The target is a DUF2087 domain-containing protein from Vagococcus hydrophili, possibly a single domain of it: MDEIKKKYFKDNRLTVIPKKEKNKLEVFSYCASFFEEDKEYSEVEINEVIMAFYDDYSIIRRYLVDYHFLERDKYGKVYKKTAKSS

The starting binder is an antibody Fv, numbered sequentially along each chain: VH: EVQLVESGGGVVQPGGSLRLSCAASGFTLSKKAMHWVRQAPGKGLEWVSVIRPGPGFTYYADSVKGRFSISRDDSKNSLYLQMNSLRTEDTALYYCAKDKTGSGKRSLSTPGGRPVWGQGTTVTVSS VL: QSVLTQPPSASGTPGQRVTISCSGSSSNIGLYNVNWYQQLPGTAPKLLIYSNNNRPSGVPDRFSGSKSGTSASLAISGLQSEDEADYYCAASEGYKRMVFGGGTKLTVL

The target site includes an acid-rich loop from E36 to S42 and helical residues such as F34, E45, E48, V49 and A52. All structures and binding effects here are computed rather than measured, and may be mistaken.

What does heavy-chain K32R do in CDR-H1?

Prediction: Computed binding stays about level, and lysine remains. Both residues hydrogen-bond to the backbone of target E37. Arginine adds a salt bridge to D38, without evident benefit.

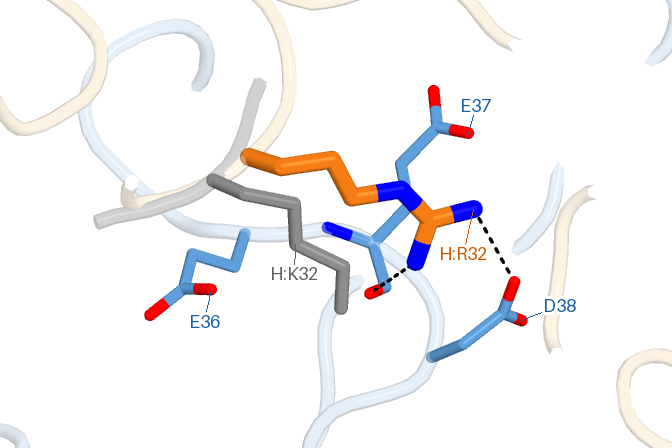
Heavy-chain K32R beside target E36, E37 and D38, with the old side chain gray, the new one orange and the target blue. Only one of the repeated predictions is pictured each time, with dashes for its possible hydrogen bonds; the discussion ignores those that don't recur across predictions.

How do heavy-chain G54A and Y59L fare together in CDR-H2?

Prediction: The pair is strongly disfavored by the calculation and is dropped. G54 originally grazes target S33 and F34, and Y59 grazes A52. The mutant cannot be placed reliably on the target, so its contacts offer no explanation.

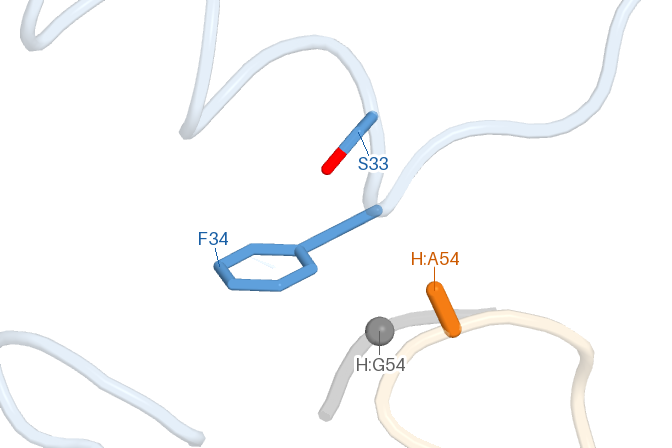
Heavy-chain G54A with target S33 and F34.

What follows from heavy-chain F57Q?

Prediction: It is expected to hurt, so phenylalanine stays. The ring lies against target F34 and A52, whereas glutamine keeps only F34. A polar amide is probably a poor partner for this hydrophobic patch.

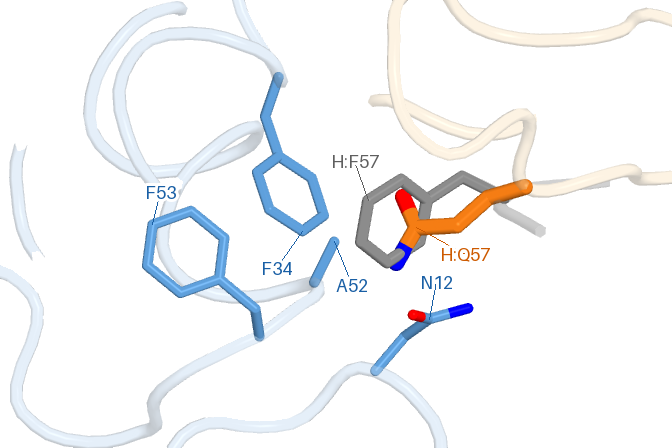
Heavy-chain F57Q near target N12, F34, A52 and F53.

What about heavy-chain A33S with G113A?

Prediction: Computed binding goes up, and this becomes the best design so far. A33 hydrogen-bonds to target E36 through its backbone, while serine makes the bond with a side chain well suited to a carboxylate. In CDR-H3, A113 brushes target D38, where glycine had no lasting contact. Either mutation could be responsible.

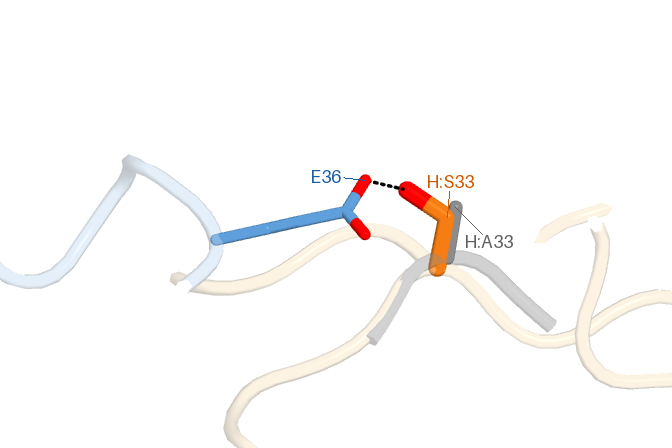
Heavy-chain A33S beside target E36.

What is the effect of heavy-chain D99L in CDR-H3?

Prediction: It is computed to be favorable and is carried forward with S33 and A113. Neither residue at 99 holds a contact with the target. Elsewhere, heavy-chain S103 settles against target S42, and R106 gains packing and a backbone hydrogen bond with E40, although K31 loses its salt bridge to E37. Leucine may reshape the loop, or help by removing a negative charge near an acidic surface.

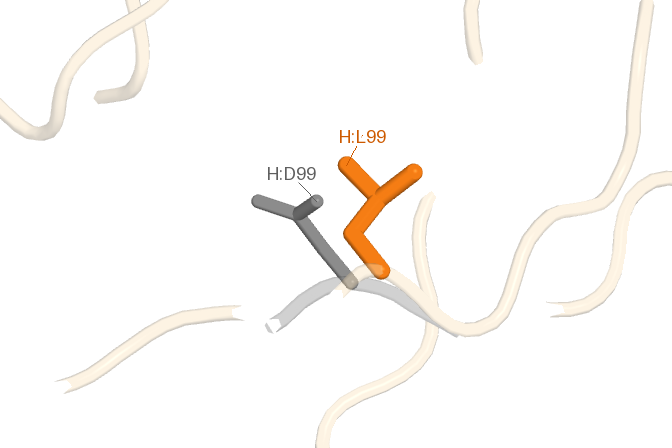
Heavy-chain D99L, with no target residue close enough to draw.

How does the design respond to heavy-chain S103D?

Prediction: By the model, it is less likely to bind, and serine is retained. The backbone pairing with target E40 survives, but serine's contact with S42 and hydrogen bond to E45 disappear. Aspartate sits near E45, where repulsion is plausible, and heavy-chain R106 loses its backbone bond to E40.

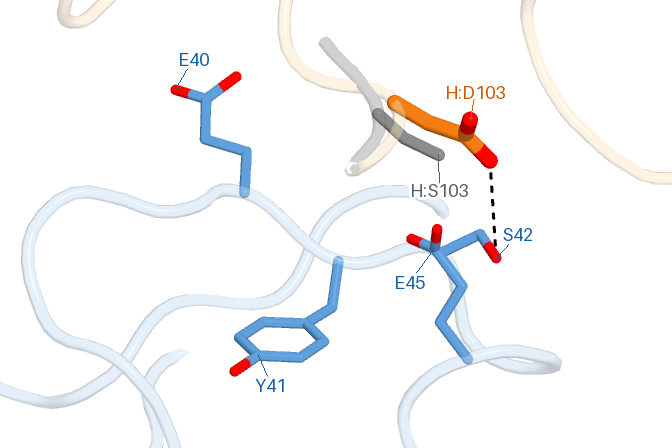
Heavy-chain S103D among target E40, Y41, S42 and E45.

What happens when heavy-chain G54A accompanies light-chain Y95H?

Prediction: Computed binding goes down, and neither is kept. Like glycine, A54 only skims target S33 and F34, but its neighbor P53 loses contact with F34. In CDR-L3, histidine preserves tyrosine's contacts with target E48 and V49 but lets go of A52. This step cannot separate the two effects.

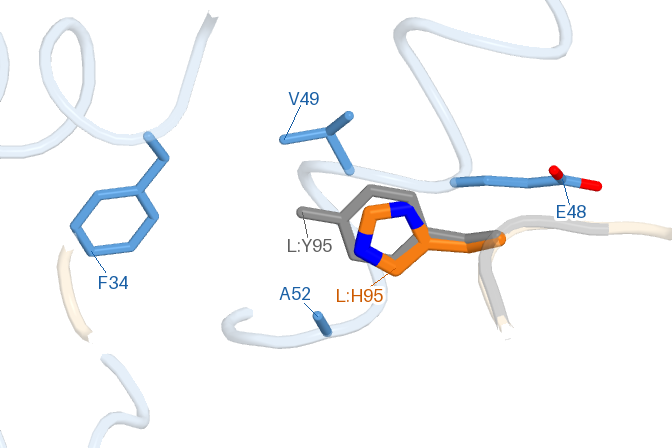
Light-chain Y95H near target F34, E48, V49 and A52.

What does heavy-chain K32R do in the present background?

Prediction: The calculation again has no clear preference, so lysine stays. K32 now already forms a salt bridge with target D38. Arginine bridges both E37 and D38 but gives up the hydrogen bond to E37's backbone, while heavy-chain K31 re-engages E37. Either positive residue seems adequate.

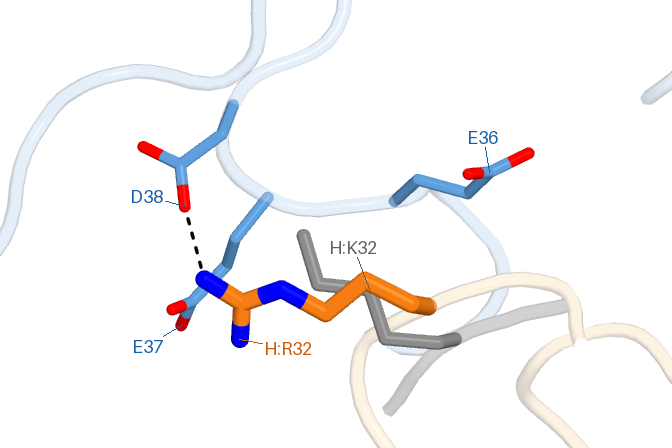
Heavy-chain K32R beside target E36, E37 and D38.

How do heavy-chain Y59P and G104V affect binding?

Prediction: Together they are computed to be highly unfavorable and are discarded. Valine reaches target E40, Y41 and V78, where glycine only grazed E40. However, proline loses tyrosine's light touch on A52, and heavy-chain F57 leaves both F34 and A52. Proline may distort the strand supporting F57, though valine could also contribute.

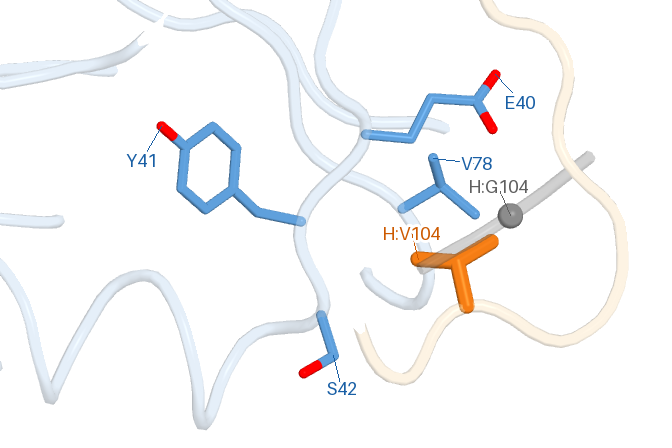
Heavy-chain G104V with target E40, Y41, S42 and V78.

What comes of heavy-chain R106Y?

Prediction: Expected binding hardly moves, and arginine remains. Both residues rest against target E40 and bond to it through their backbone. Tyrosine adds packing and a hydrogen bond with D38 and removes a positive charge near K80. The shared E40 contacts may matter more than the charge.

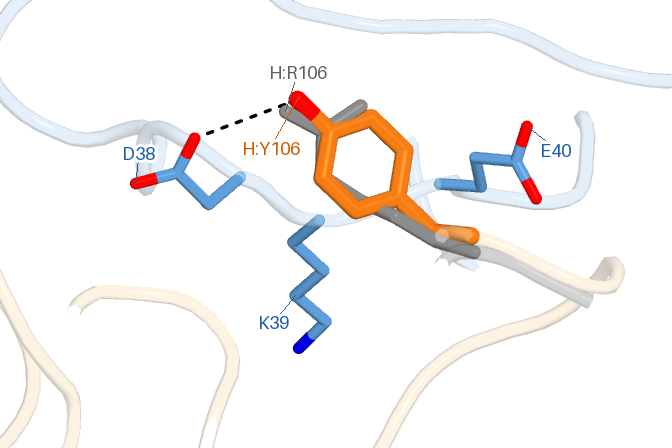
Heavy-chain R106Y near target D38, K39 and E40.

Where do heavy-chain S33D and F57L leave the design?

Prediction: Computed binding is much the same, so the pair is not adopted. Aspartate trades serine's hydrogen bond to target E36 for a like-charge encounter with it, but forms a salt bridge with K39. Leucine keeps F34 and exchanges A52 for N12. Since glutamine also lost A52, hydrophobic character may be what counts at 57, although the two mutations could be offsetting each other.

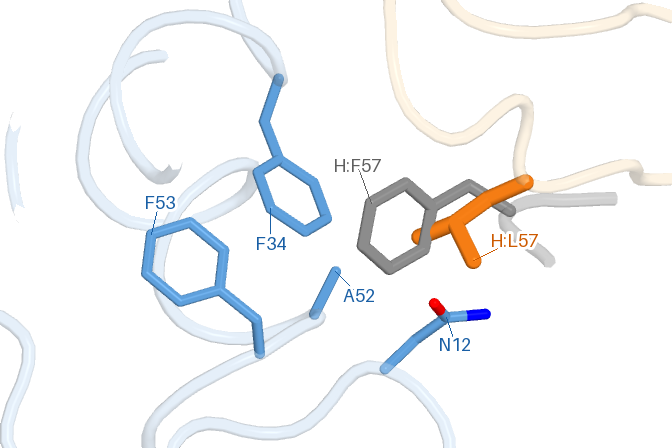
Heavy-chain F57L near target N12, F34, A52 and F53.

What is the result of heavy-chain G112R?

Prediction: It is expected neither to help nor to hurt, and glycine stays. Both residues merely brush target D38. Heavy-chain K31 gains a salt bridge to E37 as K32 loses one to D38, so the added charge appears only to reshuffle pairings.

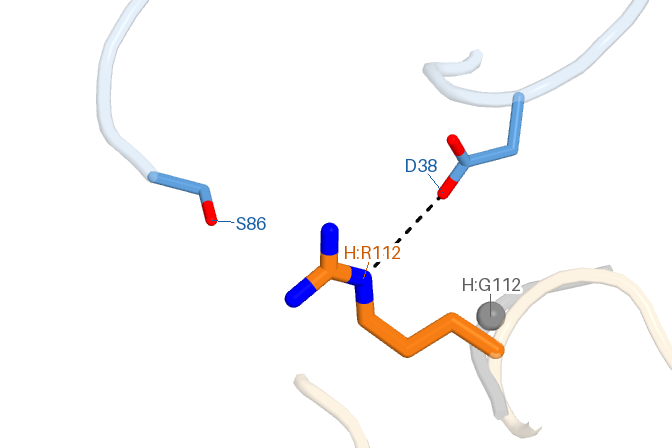
Heavy-chain G112R with target D38 and S86.

How does heavy-chain G104Y combine with light-chain Y95F?

Prediction: The calculation disfavors the combination, which is set aside. Y104 presses against target E40 more fully than glycine did. F95 still covers target E48, V49 and A52 but loses its backbone hydrogen bond to E48. These contacts alone do not identify the cause.

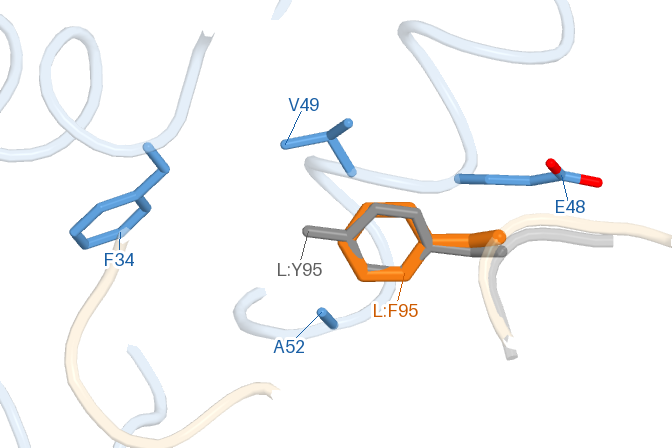
Light-chain Y95F near target F34, E48, V49 and A52.

And light-chain Y95F by itself?

Prediction: Computed binding is essentially unchanged, and tyrosine is kept. Phenylalanine holds target E48 and A52 while giving up V49 and the backbone bond to E48, so those two contacts look dispensable. This points to heavy-chain G104Y, alone or in combination, as the previous step's problem.

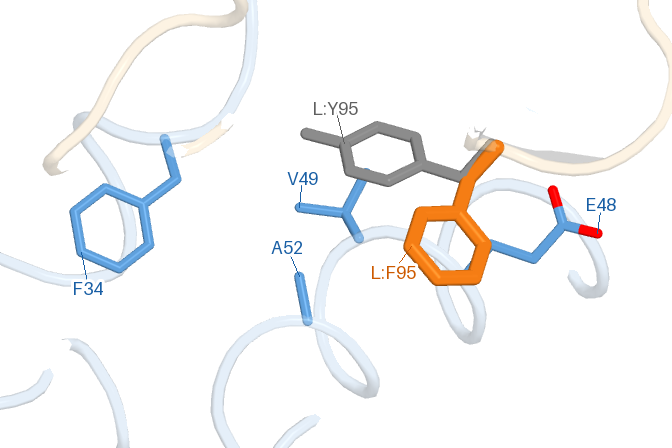
Light-chain Y95F, made alone, near target F34, E48, V49 and A52.

What does heavy-chain P53Y do?

Prediction: The design is far less likely to bind, by the model, so proline stays. Tyrosine retains proline's contacts with target F34 and E36 and adds F35, which does not explain the drop. Proline's compact, rigid ring may be needed to shape the CDR-H2 turn.

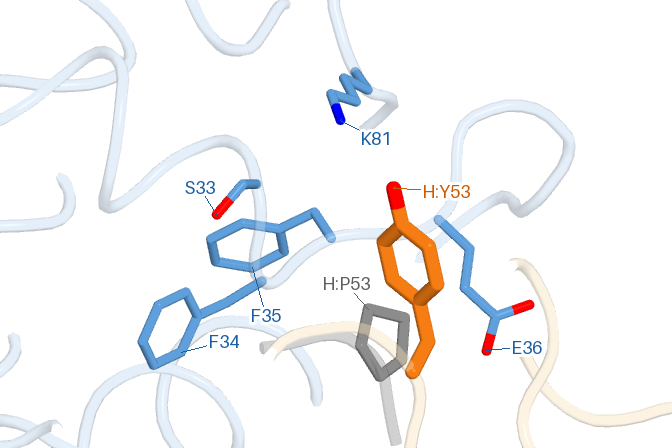
Heavy-chain P53Y among target S33, F34, F35, E36 and K81.

How does heavy-chain G102D fare?

Prediction: It comes out about even in the calculation and is not kept. Glycine lightly touches target K39, E40 and E45. Aspartate lies against K39 but also near E40, so attraction and repulsion may cancel.

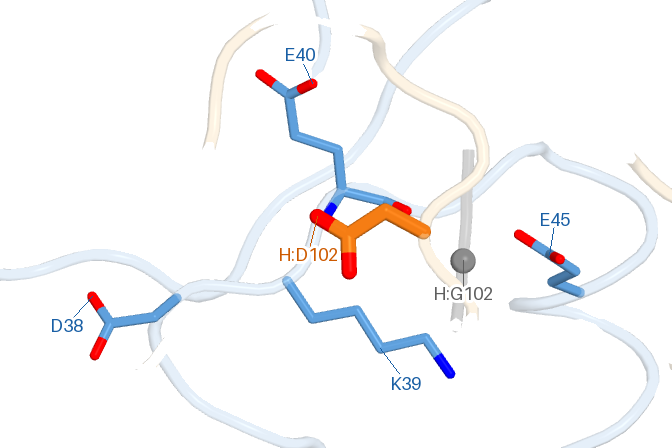
Heavy-chain G102D near target D38, K39, E40 and E45.

The best design overall carries heavy-chain A33S, D99L and G113A, and is predicted to bind far better than the start: VH: EVQLVESGGGVVQPGGSLRLSCAASGFTLSKKSMHWVRQAPGKGLEWVSVIRPGPGFTYYADSVKGRFSISRDDSKNSLYLQMNSLRTEDTALYYCAKLKTGSGKRSLSTPGARPVWGQGTTVTVSS VL: QSVLTQPPSASGTPGQRVTISCSGSSSNIGLYNVNWYQQLPGTAPKLLIYSNNNRPSGVPDRFSGSKSGTSASLAISGLQSEDEADYYCAASEGYKRMVFGGGTKLTVL

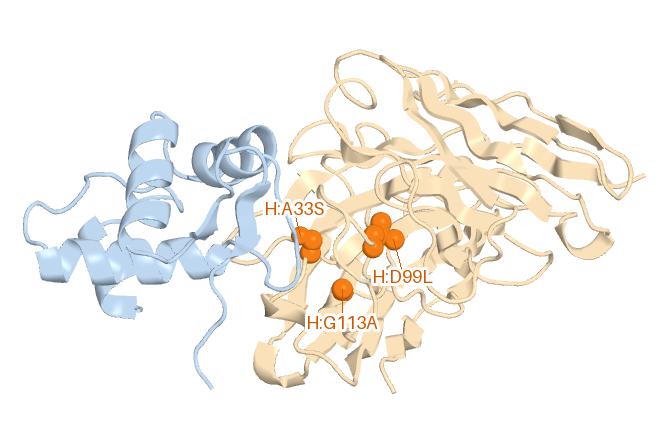
The final complex, with the target pale blue, the binder pale orange and the side chains that differ from the start as orange spheres.

The predictions favor a binder that combines polar contacts along the target's acidic loop with hydrophobic cover on its helices. For the loop, that means a positive residue at heavy-chain 32 facing E37 and D38, serine at 33 facing E36, and a small, uncharged hydrogen-bond donor at 103 facing E45. The backbone of heavy-chain 103, 105 and 106 holds target E40, and leucine is preferred to aspartate at 99, away from direct contact.

On the helices, the predictions favor proline at heavy-chain 53 and a hydrophobic residue at 57 against target F34, with P55 alongside. Tyrosine or phenylalanine suits light-chain 95 over E48 and A52, while light-chain Y32, never varied, meets E45 and E48.

The changes to avoid are aspartate at heavy-chain 103, glutamine at 57 and tyrosine at 53. Replacing heavy-chain G54, Y59 or G104 also calls for caution, though each was computed to hurt only in paired mutations. Extra contacts or salt bridges alone do not reliably raise predicted binding.